Designing a minibinder against importin beta-like SAD2

The target is importin beta-like SAD2 isoform X1 from Ipomoea nil, possibly a single domain of the protein.

Target sequence: MNEVENEDLVSTLETIVDKFGEEMAPYALGLCQNLAAAFWKCINTAEADDPGALAAVGCLRAISTILESVSRLPHLFEQIEPTLFPIMRRMLTSDGQDVYEEVLEIVSYMTFYSPKISMNMWSLWPLMMEALADGAIDYFPNILVPLDNYMSRSTEHDLNYHG

Starting binder: MSPEERALREYQFREFGKAKALLRRLIPQLARDIEEFRDWLRENPNASEEDRRRYRRYVRMYTAGIAEFRHLIGLVEEFERQR

Here is the predicted structure of the unmutated complex.
């Protein structure tokens, strides 16, 4: 029953975030913290055919919606990153097969909108390269976006810095 | 450049080089897959429209993927020239 209530809450939050955009900015960190905690609860209590896995997907999708809605405030991404990094690190391995696409979307927002790509985010790079080498077709469209962001931000940073 | 910035640039250089090599290796694999999908479409004109649409989608997706791989390789080569 808590999983059903969490799914309704997540769907409601997505609707509110879509409707109120930047007005949600003061709450973005706290919401991501609560959604990350809910995500871990779903993952740690999930069973083979349970709604916990669906609720975990919903938590990540809500996080992505929040990140998109505050995209014009890059400093928030630095504040939110510590909350999301453990999820990205763990789920970009075989442990995250069921949520890989949702995690890659989060990585794409973090690498696109943050003021710079942190060393913690760079530690995710080998995980994505291994996934591409081992099973590119399964995640093919989703993995190229964050890879492009990493590479483009490295080139754009040097160009903007010098230019 | 600070020591921290230099260390990051050296890490990026090594990792982007590995990525370039991987992408170059994958392109001919994807190209062969595209050829196989096109062969299937040619050899199965009477297959269900659902199946034929799926294979045409695979061809488009893999073709776009190869173009993106080449784009990413170009980004790495630009990074390498700035070194």
């Amino acid at each position: 029953m808590n999983e059903v209530e969490n799914e309704d809450l997540v769907s409601t939050l997505e609707t509110i975030v879509d409707k109120f955009g930047e007005e949600m900015a003061p709450y973005a960190l706290g919401l991501c913290q609560n959604l990350a905690a809910a995500f871990w609860k779903c993952i740690n209590t999930a069973e083979a055919d349970d709604p916990g896995a669906l609720a975990a997907v919903g938590c990540l999708r809500a996080i992505s919606t929040i990140l998109e809605s505050v995209s014009r405030l890059p400093h928030l991404f630095e504040q939110i990153e510590p909350t999301l990094f453990p999820i990205m690190r763990r789920m970009l391995t075989s442990d995250g097969q069921d949520v890989y696409e949702e995690v890659l979307e989060i990585v794409s927002y973090m690498t696109f909108y943050s003021p710079k790509i942190s060393m913690n985010m760079w530690s995710l790079w080998p995980l994505m390269m291994e996934a591409l080498a081992d099973g590119a077709i399964d995640y093919f469209p989703n993995i190229l976006v964050p890879l492009d962001n990493y590479m483009s931000r490295s080139t754009e940073h040097d160009l903007n810095y010098h230019g | 450049m600070s020591p921290e910035e230099r260390a990051l640039r050296e890490y990026q250089f090594r990792e982007f080089g590995k990525a370039k090599a991987l992408l170059r290796r994958l392109i001919p694999q994807l190209a062969r897959d595209i050829e196989e999908f096109r062969d299937w479409l040619r050899e199965n004109p009477n297959a269900s429209e659902e199946d034929r649409r799926r294979y045409r989608r695979y061809v488009r997706m893999y073709t776009a993927g190869i173009a993106e791989f080449r784009h990413l390789i170009g980004l790495v080569e630009e990074f390498e020239r700035q070194r």

All structures and binding effects described here are computed predictions, not measurements.

1. The first design makes the changes R9K/E15D in helix 1 of the starting binder, our initial reference. R9 forms a salt bridge with target D158, and E15 lies against target W125. Predicted binding is sharply reduced, and no reliable bound structure emerges. Both changes keep the charge, so side-chain reach or shape may matter, though either change could be responsible.

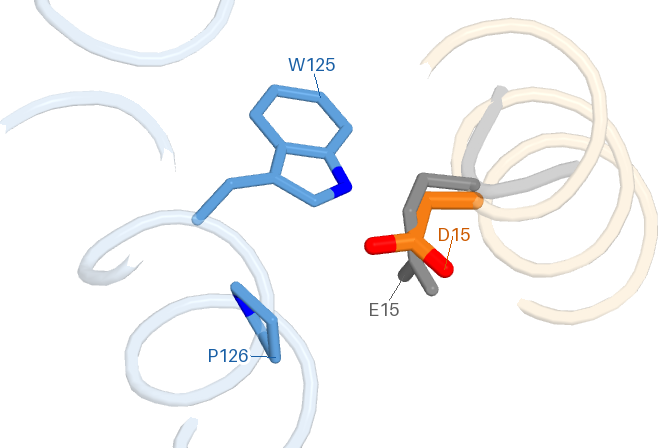
E15D near target W125 and P126, with the old side chain in gray, the new one in orange and target residues in blue. Throughout, dashed lines are the polar contacts of just the one model drawn; a bond that most other predictions lack is treated as absent in the text.

2. L8M/Y11I replaces two helix 1 residues that touch target W122, with Y11 also hydrogen bonding to its backbone. This design ranks far lower, and the binder cannot be placed with confidence. Isoleucine lacks tyrosine's ring and hydroxyl, and methionine is more flexible than leucine, so either might loosen the fit around W122.

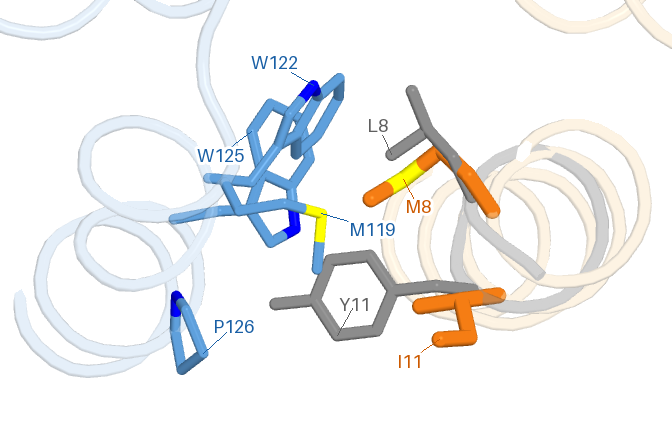
L8M/Y11I beside target M119, W122, W125 and P126.

3. F16Y adds a hydroxyl to a helix 1 ring nestled among target W122, W125, M151 and S154. Predicted affinity decreases. The tyrosine keeps those neighbors and hydrogen bonds to S154, while binder Q12 loses its own bond to that serine. One bond is traded for another, perhaps at the cost of burying a polar group.

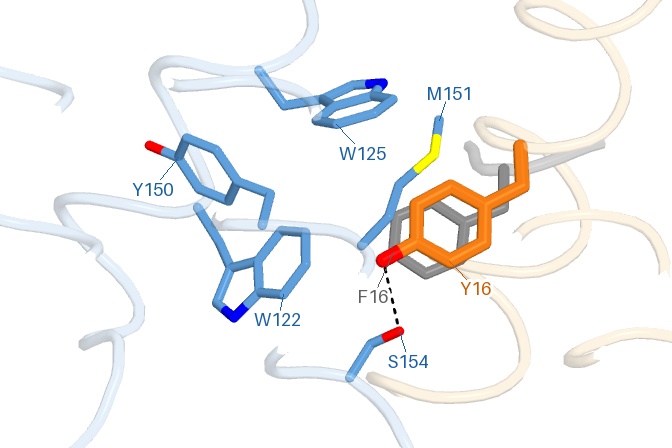
F16Y among target W122, W125, Y150, M151 and S154.

4. On helix 2, E68 touches target L144 and sits close to the like charge of target D148. With E68A, predicted binding is essentially unchanged, so the reference stays. Alanine still reaches L144, and removing the apparent repulsion is not enough to help.

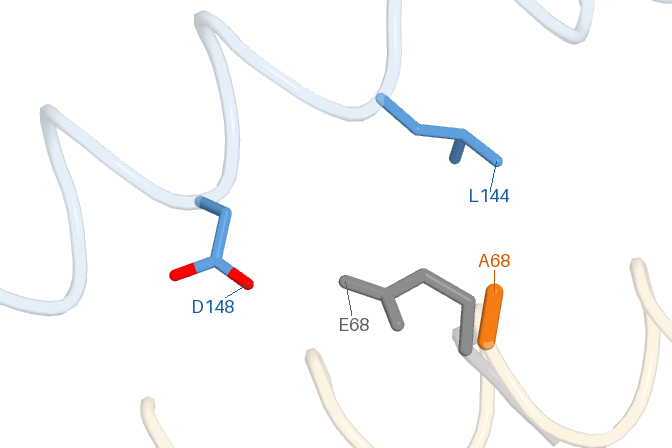
E68A next to target L144 and D148.

5. L22F enlarges a helix 1 residue that rests on target L132 and A133. The design comes out behind in the prediction. Phenylalanine meets the same partners, so the contacts offer no explanation, though a rigid ring may fit less comfortably than leucine.

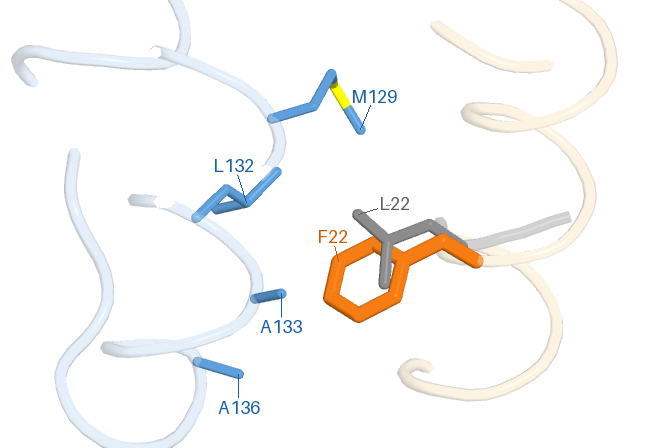
L22F with target M129, L132, A133 and A136.

6. F16H returns to the binder ring surrounded by target W122, W125, M151 and S154. Predicted affinity decreases steeply, leaving no trustworthy model of the complex. Histidine is smaller and more polar than phenylalanine. Together with the tyrosine result, this suggests that the pocket prefers a fully nonpolar ring.

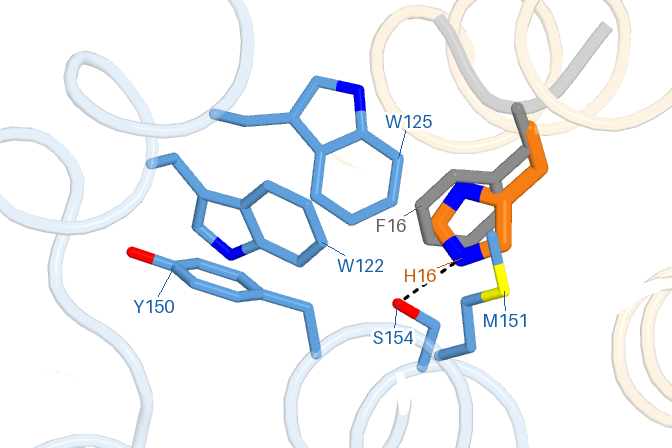
F16H among target W122, W125, Y150, M151 and S154.

7. Y62H swaps a helix 2 tyrosine that leans on target I137. Predicted binding is improved, and this design becomes the reference. Histidine keeps the I137 contact, and neighboring binder M61 now reaches target P141. The smaller ring may let this stretch of helix settle more closely against the target.

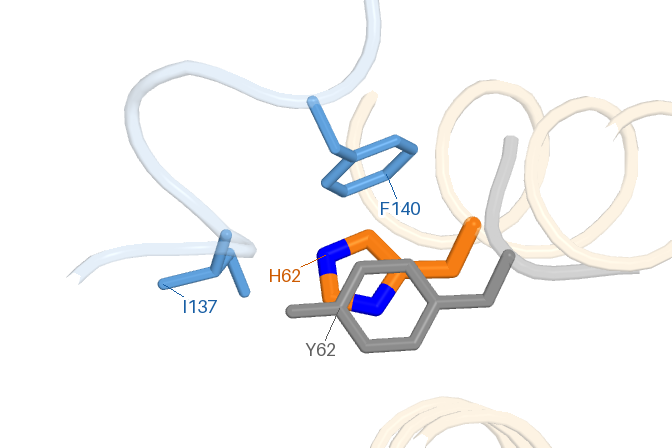
Y62H near target I137 and F140.

8. L72F alters a helix 2 leucine in contact with target L147, D148 and M151. It ranks lower than the reference. The ring gains L144 but leaves M151, while binder F69 loses L144 and binder H71 loses its hydrogen bond to D148. The extra bulk seems to disturb its neighbors.

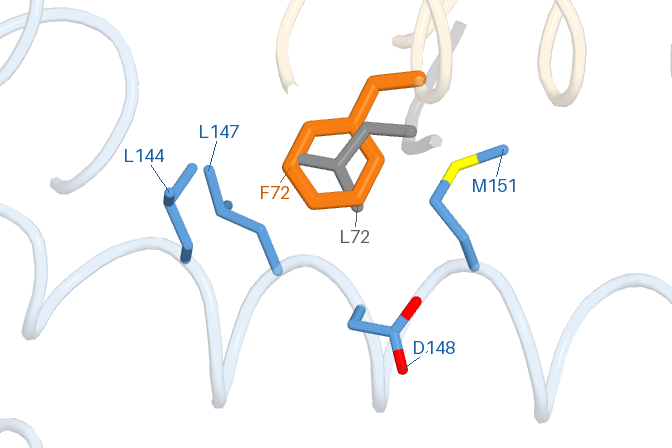
L72F with target L144, L147, D148 and M151.

9. E68L puts leucine in place of the binder glutamate beside target L144 and D148. This design comes out far behind in the prediction. Leucine still touches L144, and the contacts do not account for so large a drop. Since alanine was tolerated, lost charge is an unlikely cause. A branched, oily group may be awkward so near an aspartate.

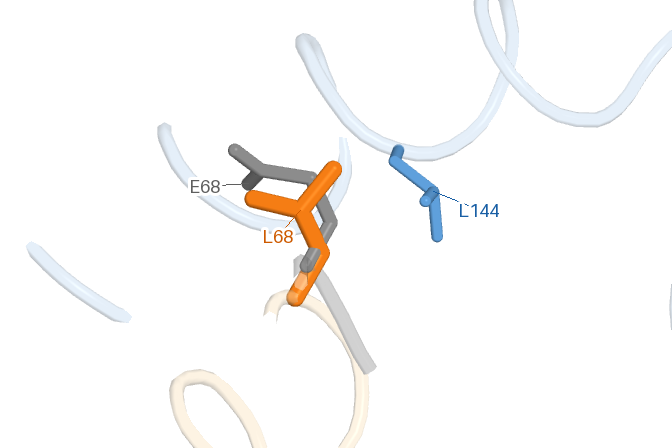
E68L against target L144.

10. L75S shrinks a helix 2 residue that touches target M151. Predicted affinity holds about level, and the change is not kept. Serine retains the M151 contact, while contacts elsewhere shift in both directions. A large hydrophobic side chain appears to be optional here.

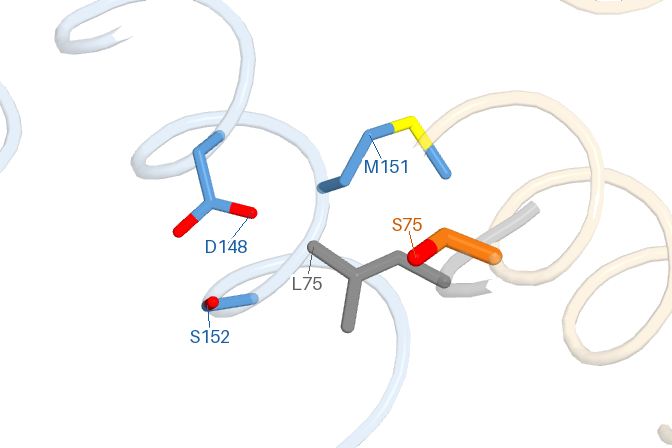
L75S near target D148, M151 and S152.

11. In helix 1, A19 sits against target M129, and A19S gives it a hydroxyl. The design ranks about even with the reference, which stays in place. Serine keeps M129 and hydrogen bonds to target W125, but binder E15 loses touch with W125 and binder Q12 loses its bond to target S154. The gains and losses may simply cancel.

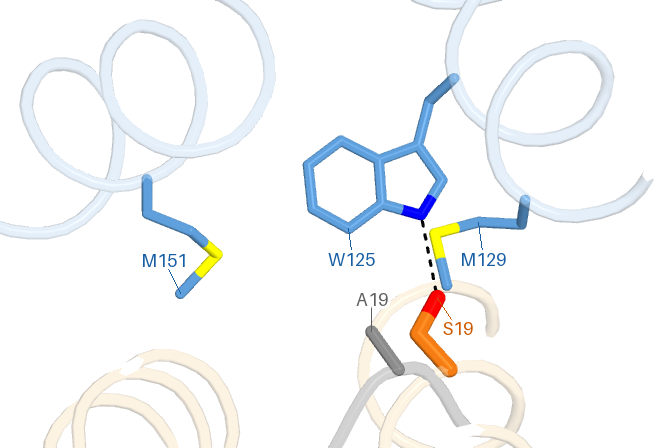
A19S with target W125, M129 and M151.

12. M61D introduces a charge on helix 2 where methionine meets target F140 and P141. Predicted binding is roughly unchanged, and methionine is retained. The aspartate makes no lasting contact with the target, which suggests that the methionine's contacts contribute little.

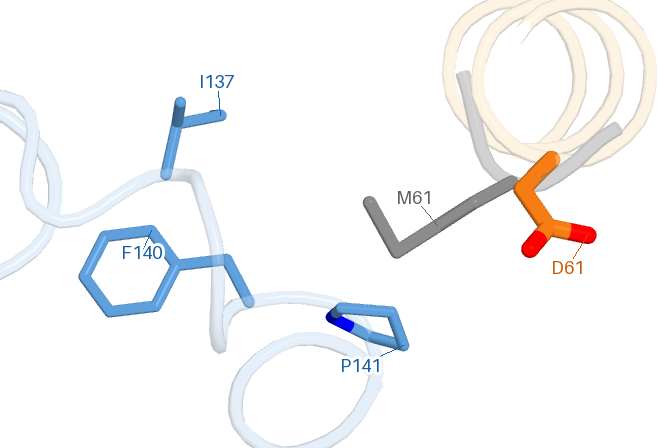
M61D near target I137, F140 and P141.

13. E15I replaces the binder glutamate lying along target W125. Predicted binding is greatly reduced, even though isoleucine touches both W125 and target W122. More hydrophobic contact does not guarantee a better design. The site may need glutamate's long, unbranched chain and polar tip, which would also fit the result of the earlier design containing E15D.

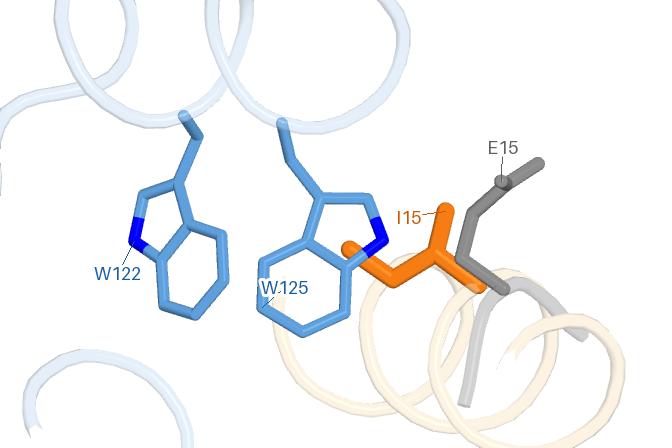
E15I beside target W122 and W125.

14. G65V adds a side chain to a helix 2 glycine that only grazes target F140. Predicted affinity increases, making this the new reference, with Y62H carried along. Valine contacts both F140 and P141. Elsewhere, binder L26 reaches F140 and binder E15 gains a hydrogen bond to target W125. The valine probably fills a gap over a nonpolar patch, and replacing glycine may also steady the helix.

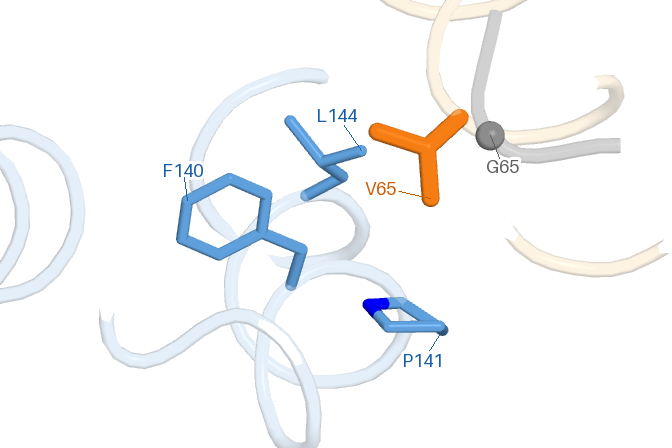
G65V facing target F140, P141 and L144.

15. Y11F removes the hydroxyl from a binder ring that, in the current reference, rests on target W122. The prediction shows no real difference, so tyrosine stays. Phenylalanine keeps W122 and adds target P126, while the backbone of binder L75 loses a hydrogen bond to target T155. The hydroxyl looks dispensable at this stage.

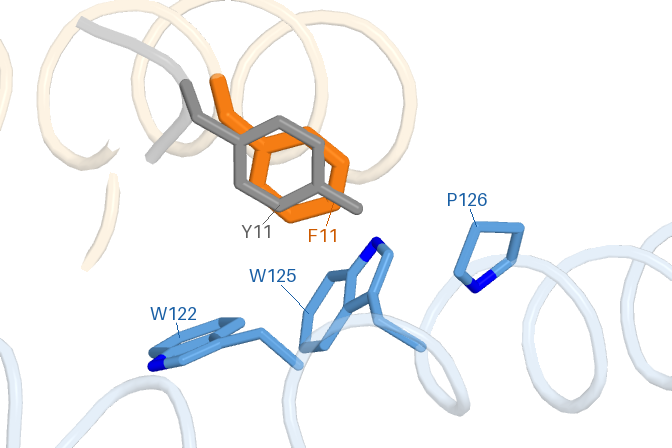
Y11F with target W122, W125 and P126.

16. M61P/E68P places two prolines in helix 2, where M61 touches target P141 and E68 lies by target L144 and D148. The design ranks lower. P61 contacts target I137 instead and P68 keeps L144, but the hydrogen bonds from binder E15 to target W125 and from binder L75 to target T155 disappear. Proline cannot donate a backbone hydrogen bond, so either change may distort the helix.

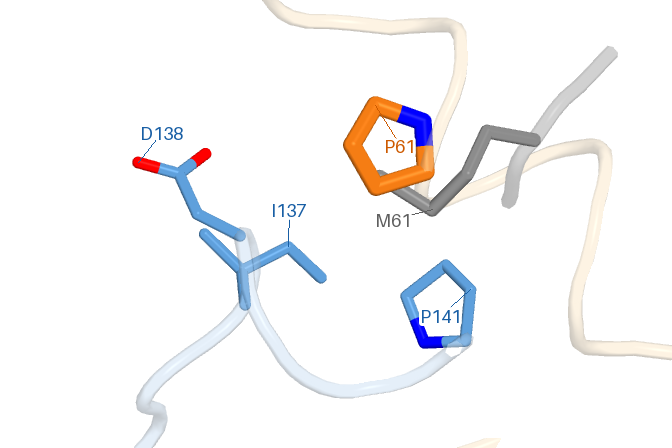
M61P near target I137, D138 and P141.

17. E68H/F69M changes adjacent helix 2 residues. E68 touches target L144 near the like-charged D148, and F69 covers target F140 and L144. The design comes out ahead in the prediction and becomes the reference. Both new residues keep the nonpolar contacts, and H68 hydrogen bonds to D148 as binder H71 gives up that role. A polar partner for D148 may help, as may a more adaptable methionine, but their contributions cannot be separated.

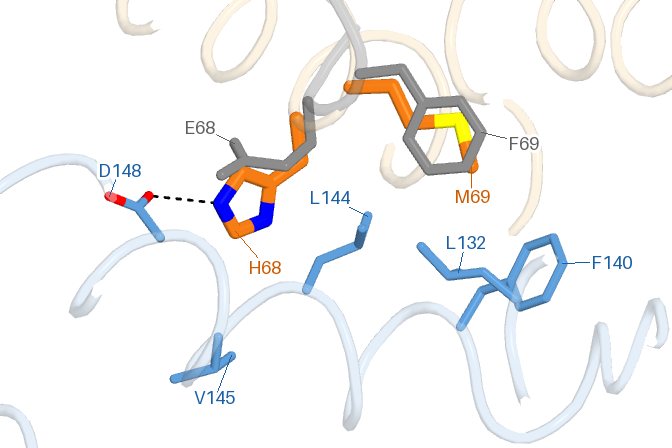
E68H/F69M with target L132, F140, L144, V145 and D148.

The best design carries Y62H/G65V/E68H/F69M, all in helix 2. It ranks far higher than the starting binder, and its interface is predicted with confidence.

Final binder: MSPEERALREYQFREFGKAKALLRRLIPQLARDIEEFRDWLRENPNASEEDRRRYRRYVRMHTAVIAHMRHLIGLVEEFERQR

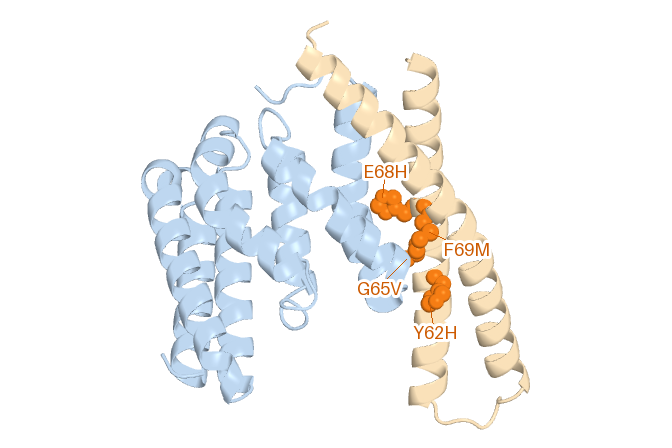
The final complex, with the target in pale blue, the binder in pale orange and the side chains that differ from the start as orange spheres.

Against this target, the predictions favor well-fitted nonpolar side chains supported by polar partners. On binder helix 1, they favor phenylalanine at 16 among target W122, W125 and M151, glutamate at 15 along target W125, and leucine at 22 against target L132 and A133. Binder L8 and Q12 also meet target W122, and either tyrosine or phenylalanine serves at 11.

On binder helix 2, they favor histidine over tyrosine at 62, valine at 65 over target F140 and P141, and leucine at 72 against target M151. Histidine at 68, bonding to target D148, is favored in combination with methionine at 69. Binder positions 19, 61 and 75 each tolerate a small polar replacement.

The predictions argue against polar rings at binder position 16, phenylalanine at 22 or 72, isoleucine at 15, leucine at 68 and the pair of prolines in helix 2. The combinations R9K/E15D and L8M/Y11I are also strongly disfavored, however mild they look.